Nanobody substitutions at the surface of Rpo5

The target is Rpo5, an RNA polymerase subunit from Candidatus Parvarchaeota. The starting nanobody covers a surface made of its N-terminal helix, a short strand and a hydrophobic patch on another helix.

Target: MDIDIFANRLSPKYKILDSNEADSILLRFKCSRSNLPKIRMADPAVIALKANEGDILEITRASKTAGEAVYYRVVIR

Starting binder: QVQLQQSGGGLVQAGGSLRLSCAASGRTSGIGAMGWFRQAPGKEREFVGGIQWSDGSTTYADSVRGRFTISRDDAKATVYLQMNSLKPEDTAVYYCATLLVYREGGSKVLDYIWGQGTQVTVSS

Computed backbone of the complex, before any changes:
């Protein structure tokens, strides 16, 4: 586990989506995995989760005004 | 799962010292890093310092570098924060934390696990 992730005061919560959840997100955004923002296999969070290439991560960050902001990234390479 | 139990803290005069402890229990084999955050009234929680479990390397916030030292006891899964040359600005609730992979339902999640917090008050 990389200490740099730990030290980040805004470290988000990461979740690997299952296949149904991933399909739902792609349908909602009307896009393919290639159209999503990317995160690399070498990323410390991807390594910690042992995520695979092609996995979609749901990334939740605390928002100052509205509670939470949710983002999606696909694992590459 | 993992639970964190904190001890130490209290009231001390400026220039004084305190030592905080944080003991992990439960499934501790997955701990990658442990350390401390602090939160003063009206402020966001901020990183203080931490230790990477694999090699013992430490990282500190600039505001505490040279004054605070983190050490560990691997056998007890315990991390310590030695706080020296304390200033009134160090007054806060101190939280021990670990960053852990766990499951919510069937999905893998990476998130923090937090201790209960301990008050440190530095009088001028």
């Amino acid at each position: 586990m990389d200490i740099d992730i730990f030290a980040n005061r805004l470290s988000p919560k990461y979740k690997i989506l299952d296949s149904n959840e991933a399909d739902s997100i792609l349908l909602r955004f009307k896009c393919s995995r290639s159209n999503l923002p990317k995160i690399r296999m070498a990323d410390p969070a991807v390594i910690a989760l042992k995520a695979n290439e092609g996995d979609i991560l749901e990334i939740t960050r605390a928002s100052k005004t509205a509670g939470e902001a949710v983002y999606y990234r696909v694992v590459i390479r | 799962q993992v639970q964190l139990q904190q001890s130490g803290g209290g009231l001390v005069q400026a220039g004084g010292s305190l030592r905080l402890s944080c003991a992990a229990s439960g499934r501790t084999s997955g701990i990658g890093a442990m350390g401390w955050f602090r939160q003063a009234p009206g402020k966001e929680r901020e990183f203080v310092g931490g230790i990477q479990w694999s090699d013992g390397s430490t990282t500190y916030a600039d505001s505490v570098r040279g004054r605070f030292t983190i050490s560990r006891d691997d056998a007890k899964a315990t991390v310590y924060l030695q706080m020296n040359s304390l200033k009134p600005e160090d007054t806060a609730v101190y939280y021990c934390a670990t960053l852990l992979v766990y499951r919510e339902g069937g999905s893998k999640v990476l998130d923090y696990i937090w201790g209960q917090g301990t008050q440190v008050t530095v009088s001028s």

All structures and outcomes here are computed, not measured. Numbering runs sequentially along each chain, without an antibody scheme. Each step alters the best design so far, the parent, which stays unless replaced.

Step 1 makes G32->N in CDR1, and L99->S and L110->I in CDR3. G32 grazes target M1, L99 packs against target M1, I5 and F6, and L110 against target M1, Y14, A45, A48 and L49. Is the variant predicted to retain less affinity than the parent?

Result: Yes, it retains less. N32 and S99 hardly reach the target, and I110 keeps only target Y14 and L49. Thinner hydrophobic packing is the likely cost.

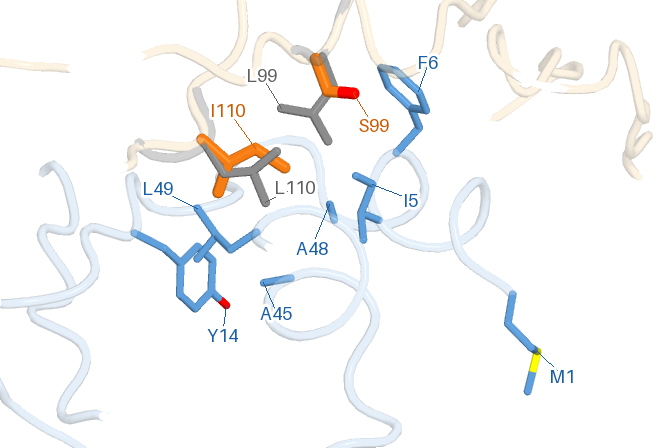
L110->I and L99->S near target F6, Y14 and L49, with old side chains gray, new ones orange and target residues blue. Throughout, dashed lines are the polar contacts of just the one model drawn; the discussion ignores those that don't recur across predictions.

Step 2 makes A33->L in CDR1, and S107->R and Y112->Q in CDR3. A33 touches target F6, S107 touches target K15, and Y112 hydrogen-bonds to target S11 and nearby backbone. Could these boost predicted binding?

Result: Yes, they likely do, and this becomes the parent. The binder shifts, moving framework F37 and F47 from target F6 to P44. L33 meets target I47 and A48, and Q112 bonds to the target's P12 backbone. R107 forms a salt bridge with target E21, plausibly helping despite the like charge of target K15, though no substitution is tested alone.

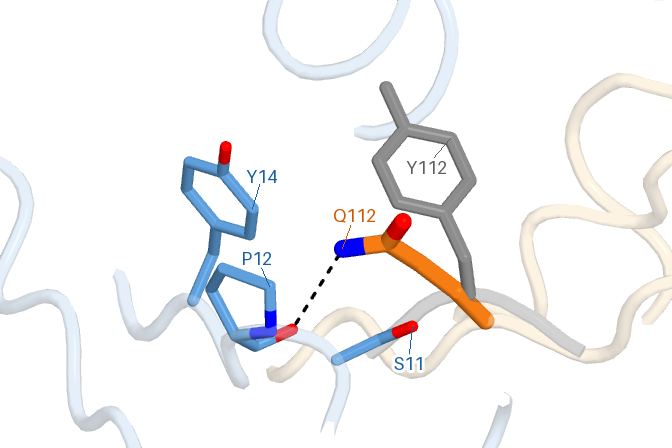
Y112->Q beside target S11, P12 and Y14.

Step 3 makes L33->Y, L99->M and V101->Q. All three old residues touch target A48, and respectively target I47, P44 and L49. What is the expected affinity change?

Result: A large decrease, with no reliable pose. Added bulk and polarity may fit this hydrophobic patch poorly.

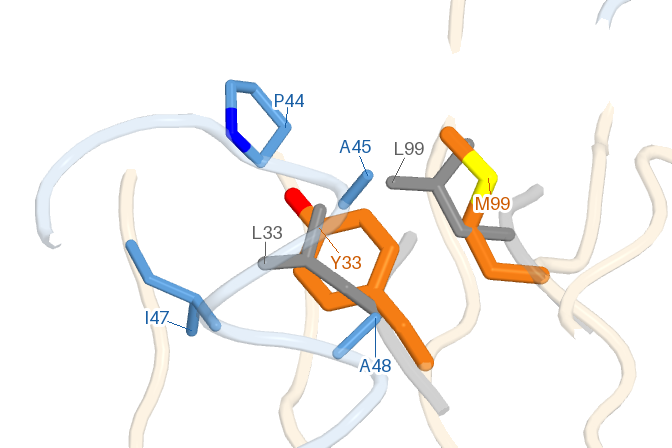
L99->M and L33->Y near target P44, I47 and A48.

Step 4 makes L110->R and D111->E. L110 rests against target Y14, A45 and L49, while D111 has no lasting contact. Is complex formation predicted to be favoured or disfavoured?

Result: Strongly disfavoured, and the binder cannot be placed with confidence. Arginine would probably bury a charge among nonpolar side chains.

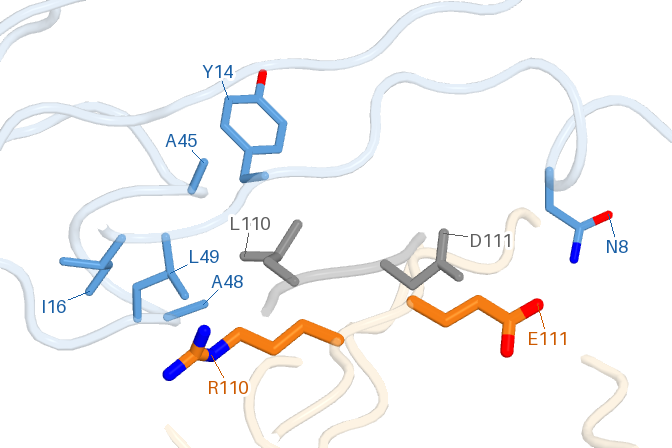
L110->R and D111->E near target Y14, A45 and L49.

Step 5 makes G32->A, Y102->N and L110->E. G32 brushes target A48, Y102 in CDR3 hydrogen-bonds to target K13, and L110 sits in its hydrophobic site. Does the variant retain less predicted affinity?

Result: Yes, far less, and its pose is uncertain. The site around binder position 110 seems to suit neither charge.

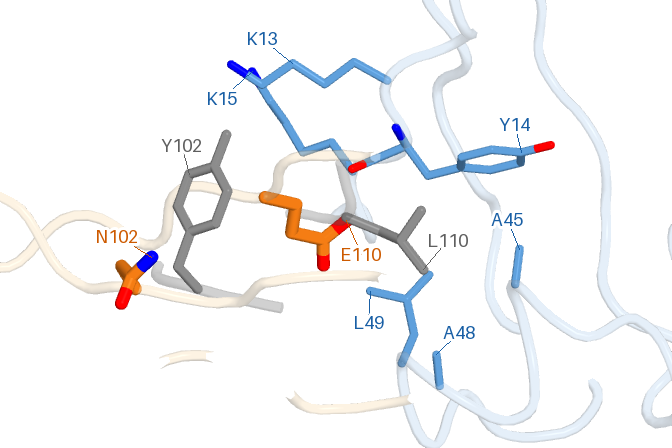
L110->E and Y102->N near target K13, Y14 and L49.

Step 6 makes K108->D and I113->Y. K108 pairs backbones with target I16, packs against it and bonds to the target's L49 backbone; I113 has no stable contact. Could these strengthen modelled binding?

Result: No, they likely weaken it greatly, leaving no dependable pose. Aspartate probably lacks lysine's reach and cannot donate a hydrogen bond to a backbone carbonyl.

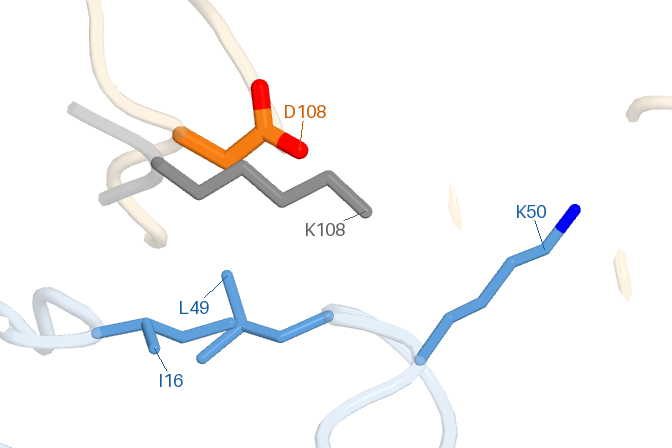
K108->D beside target I16, L49 and K50.

Step 7 makes Q52->K in CDR2, R107->K and Q112->Y. Q52 bonds to the target's I47 backbone, R107 pairs with target E21, and Q112 touches target S11 and P12. How is affinity expected to change?

Result: Hardly at all. K52 loses the hydrogen bond, but K107 forms salt bridges with target D18 and E21, and Y112 lies against target S11 and Y14. Gains and losses may cancel.

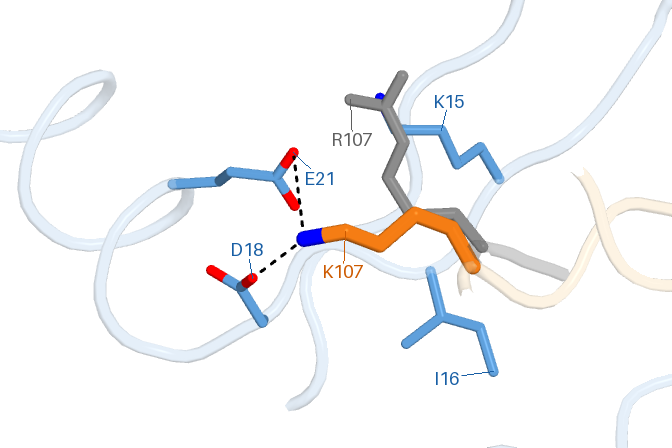
R107->K beside target K15, D18 and E21.

Step 8 makes L110->W, Q112->S and I113->H. L110 and Q112 hold the target's stretch from S11 to Y14, while I113 holds nothing steadily. Do the predictions favour or disfavour the complex?

Result: They strongly disfavour it. The binder docks differently, with W110 against target E21 and I25, and S112 against target R28. Tryptophan may be too large for the leucine's site.

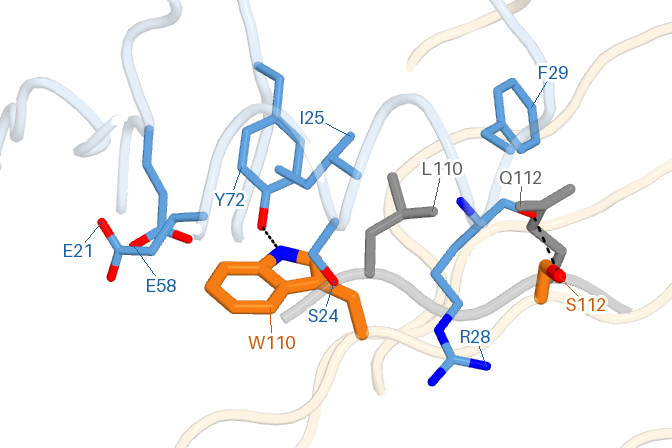
L110->W and Q112->S with target E21, I25 and R28.

Step 9 makes Q52->V, R107->M and Q112->M. The old side chains make polar contacts with target I47, E21 and P12, respectively. Is less affinity predicted than for the parent?

Result: Yes, less. V52 only skims target I47, M107 keeps target K15 but loses the salt bridge, and M112 bonds to target S11 through its backbone. Nonpolar side chains apparently cannot replace those polar links.

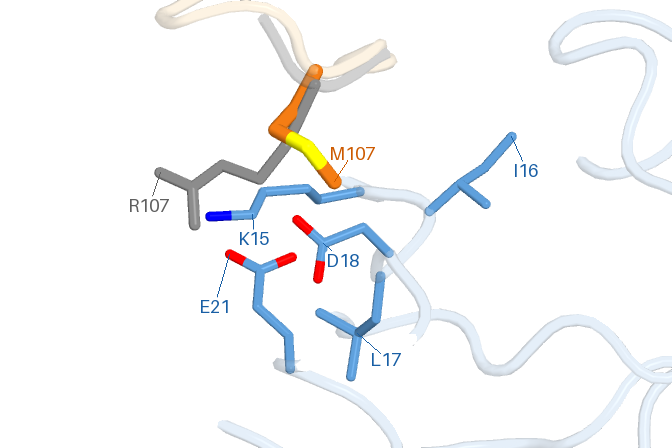
R107->M beside target K15 and E21.

Step 10 makes G32->H, L99->P and V101->A. G32 is just within reach of target A48, L99 touches target P44 and A48, and V101 touches target A48 and L49. Could these boost computed binding?

Result: No, it likely stays level. A101 keeps little contact and H32 no steady one, but the binder shifts, bringing P99, L33 and F37 onto target F6. One hydrophobic patch seems to be traded for another.

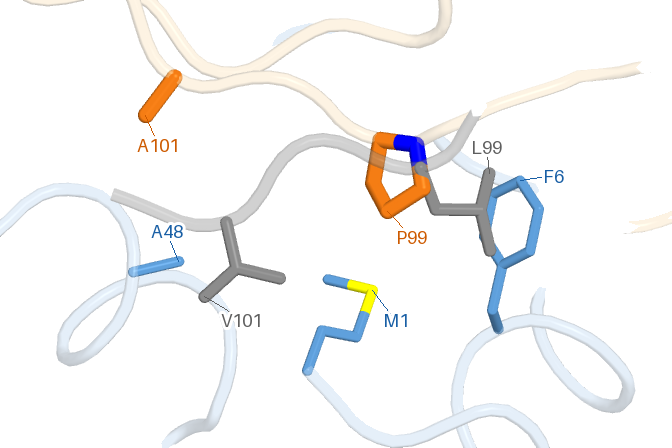
L99->P and V101->A near target M1, F6 and A48.

Step 11 makes L99->W, R107->D and V109->R. L99 lies against target P44 and A48, R107 pairs with target E21, and V109 rests on target K13 and K15. What affinity change is expected?

Result: A steep decrease, with no trustworthy pose. D107 could repel target E21, R109 could repel the two lysines, and W99 may crowd the interface.

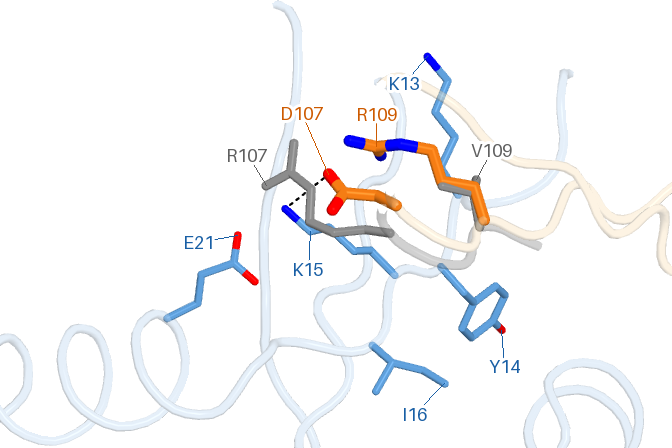
R107->D and V109->R near target K13, K15 and E21.

Step 12 makes G32->E, L33->V and I113->R. G32 brushes target A48, L33 covers target I47 and A48, and I113 has no regular partner. Is the modelled complex favoured or disfavoured?

Result: Disfavoured. The binder shifts, setting V33 against target D2, I3 and F6. E32 ends up near target D2, so repulsion may contribute.

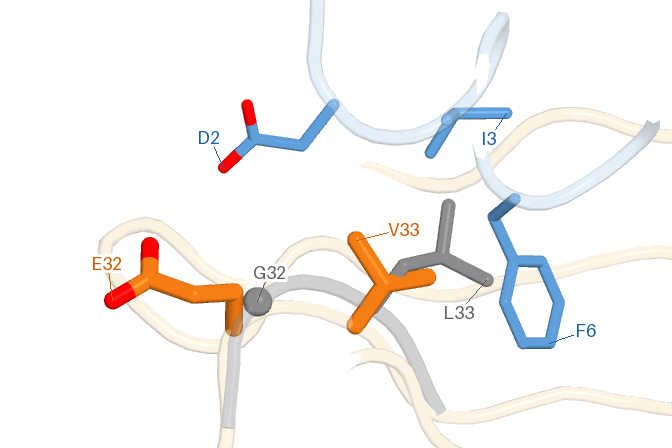
L33->V and G32->E near target D2, I3 and F6.

Step 13 makes V101->Y and L110->F. Both old residues touch target L49, with V101 also on target A48 and L110 on target Y14 and A45. Does the variant retain less computed affinity?

Result: Yes, much less, and no pose is convincing. Two aromatic rings may overfill this patch, so being hydrophobic is probably not enough.

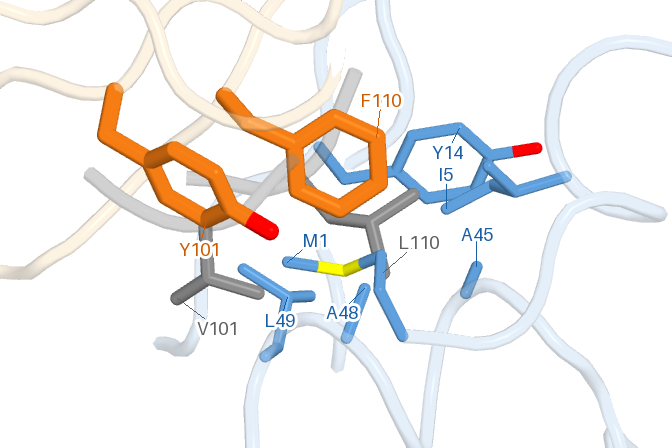
L110->F and V101->Y near target Y14, A48 and L49.

Step 14 makes Y102->H and I113->F. Y102 hydrogen-bonds to target K13, and I113 has no lasting contact. Could these raise predicted affinity?

Result: Yes, they likely do, giving a new parent. Neither new residue touches the target consistently, so the contacts do not explain the gain.

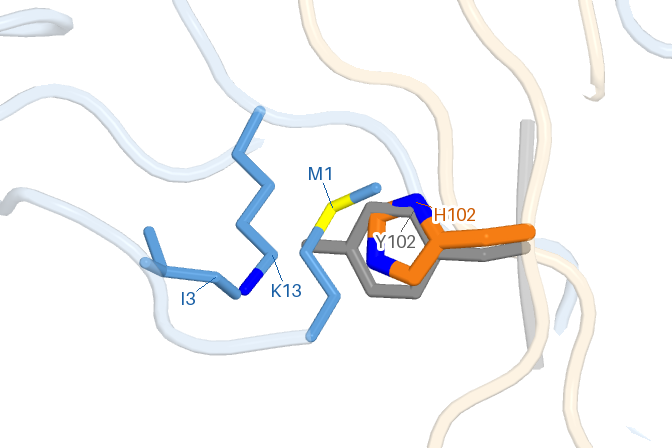
Y102->H with target M1, I3 and K13.

Step 15 makes G30->N in CDR1, L99->K and H102->Y. Of the old residues, only L99 has steady contacts, with target P44 and A48. What is the expected affinity change?

Result: An increase, and this becomes the parent. The binder shifts, placing L33 on target M1, I3 and F6. K99 packs against target M1, I5 and F6 and hydrogen-bonds to target S11, so its long carbon chain and polar tip may both help. N30 and Y102 touch little or nothing, but cannot be ruled out.

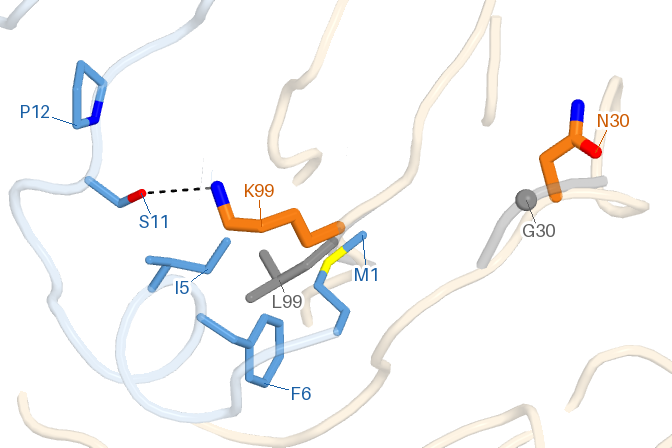
L99->K and G30->N with target M1, I5, F6 and S11.

Step 16 makes M34->R in CDR1, V109->Q and Q112->Y. M34 grazes target F6, V109 rests on target K13 and K15, and Q112 packs against target F6 and bonds to its backbone. Is complex formation favoured or disfavoured in the prediction?

Result: Heavily disfavoured, with the pose unresolved. Y112 was tolerated earlier, so suspicion falls more on Q109 and on R34, whose position usually faces the nanobody's core.

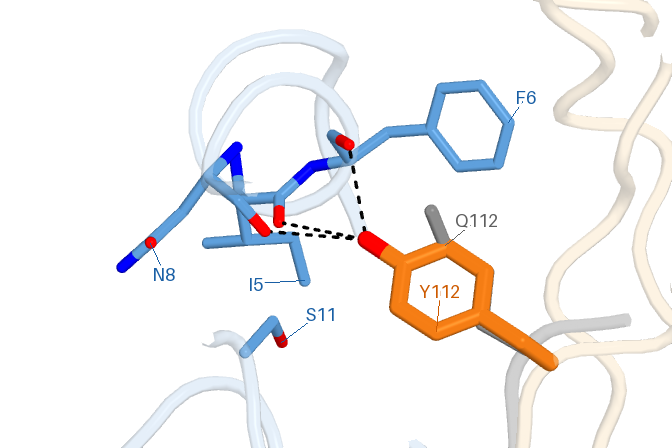
Q112->Y near target I5, F6 and S11.

Step 17 makes G35->I, L100->V and Y102->F. The old residues lightly touch target F6, M1 and K13, respectively. Is the variant predicted to retain less affinity?

Result: Yes, far less, with no credible pose. Isoleucine may take up room that glycine leaves for target F6.

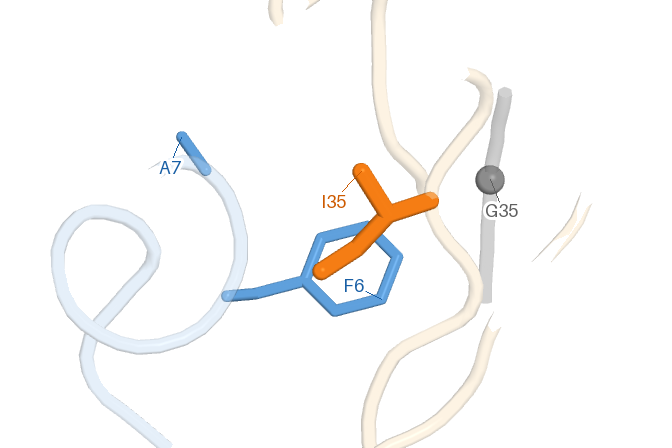
G35->I beside target F6 and A7.

The best design comes from step 15 and carries G30->N, A33->L, L99->K, S107->R, Y112->Q and I113->F. It is predicted to bind far better than the start, with a confidently modelled interface.

Best design: QVQLQQSGGGLVQAGGSLRLSCAASGRTSNIGLMGWFRQAPGKEREFVGGIQWSDGSTTYADSVRGRFTISRDDAKATVYLQMNSLKPEDTAVYYCATKLVYREGGRKVLDQFWGQGTQVTVSS

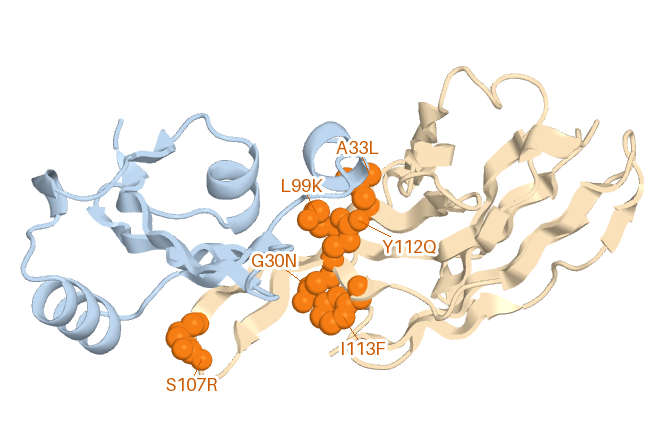
The whole final complex, with the target pale blue, the binder pale orange and side chains that differ from the start as orange spheres.

What does this target want from a binder? The predictions favour a hydrophobic cradle for target F6, made from binder L33, F37, F47, A97 and the carbon chain of K99, with polar tips at 99 and 112 for nearby hydrogen bonds. They also favour CDR3 running along the target's strand, with binder K108 and L110 pairing backbones with target I16 and Y14. Leucine is preferred at binder 110, where every variant with a replacement fares worse. Lysine at 108 and valine at 109 look worth keeping, as do a positive charge at 107 for target E21 and framework E44 for target R9.

The predictions discourage charges or aromatic rings at binder 110, acids at 107 and 108, and added bulk at 35 and 101. Since substitutions always come in groups, each preference remains an inference.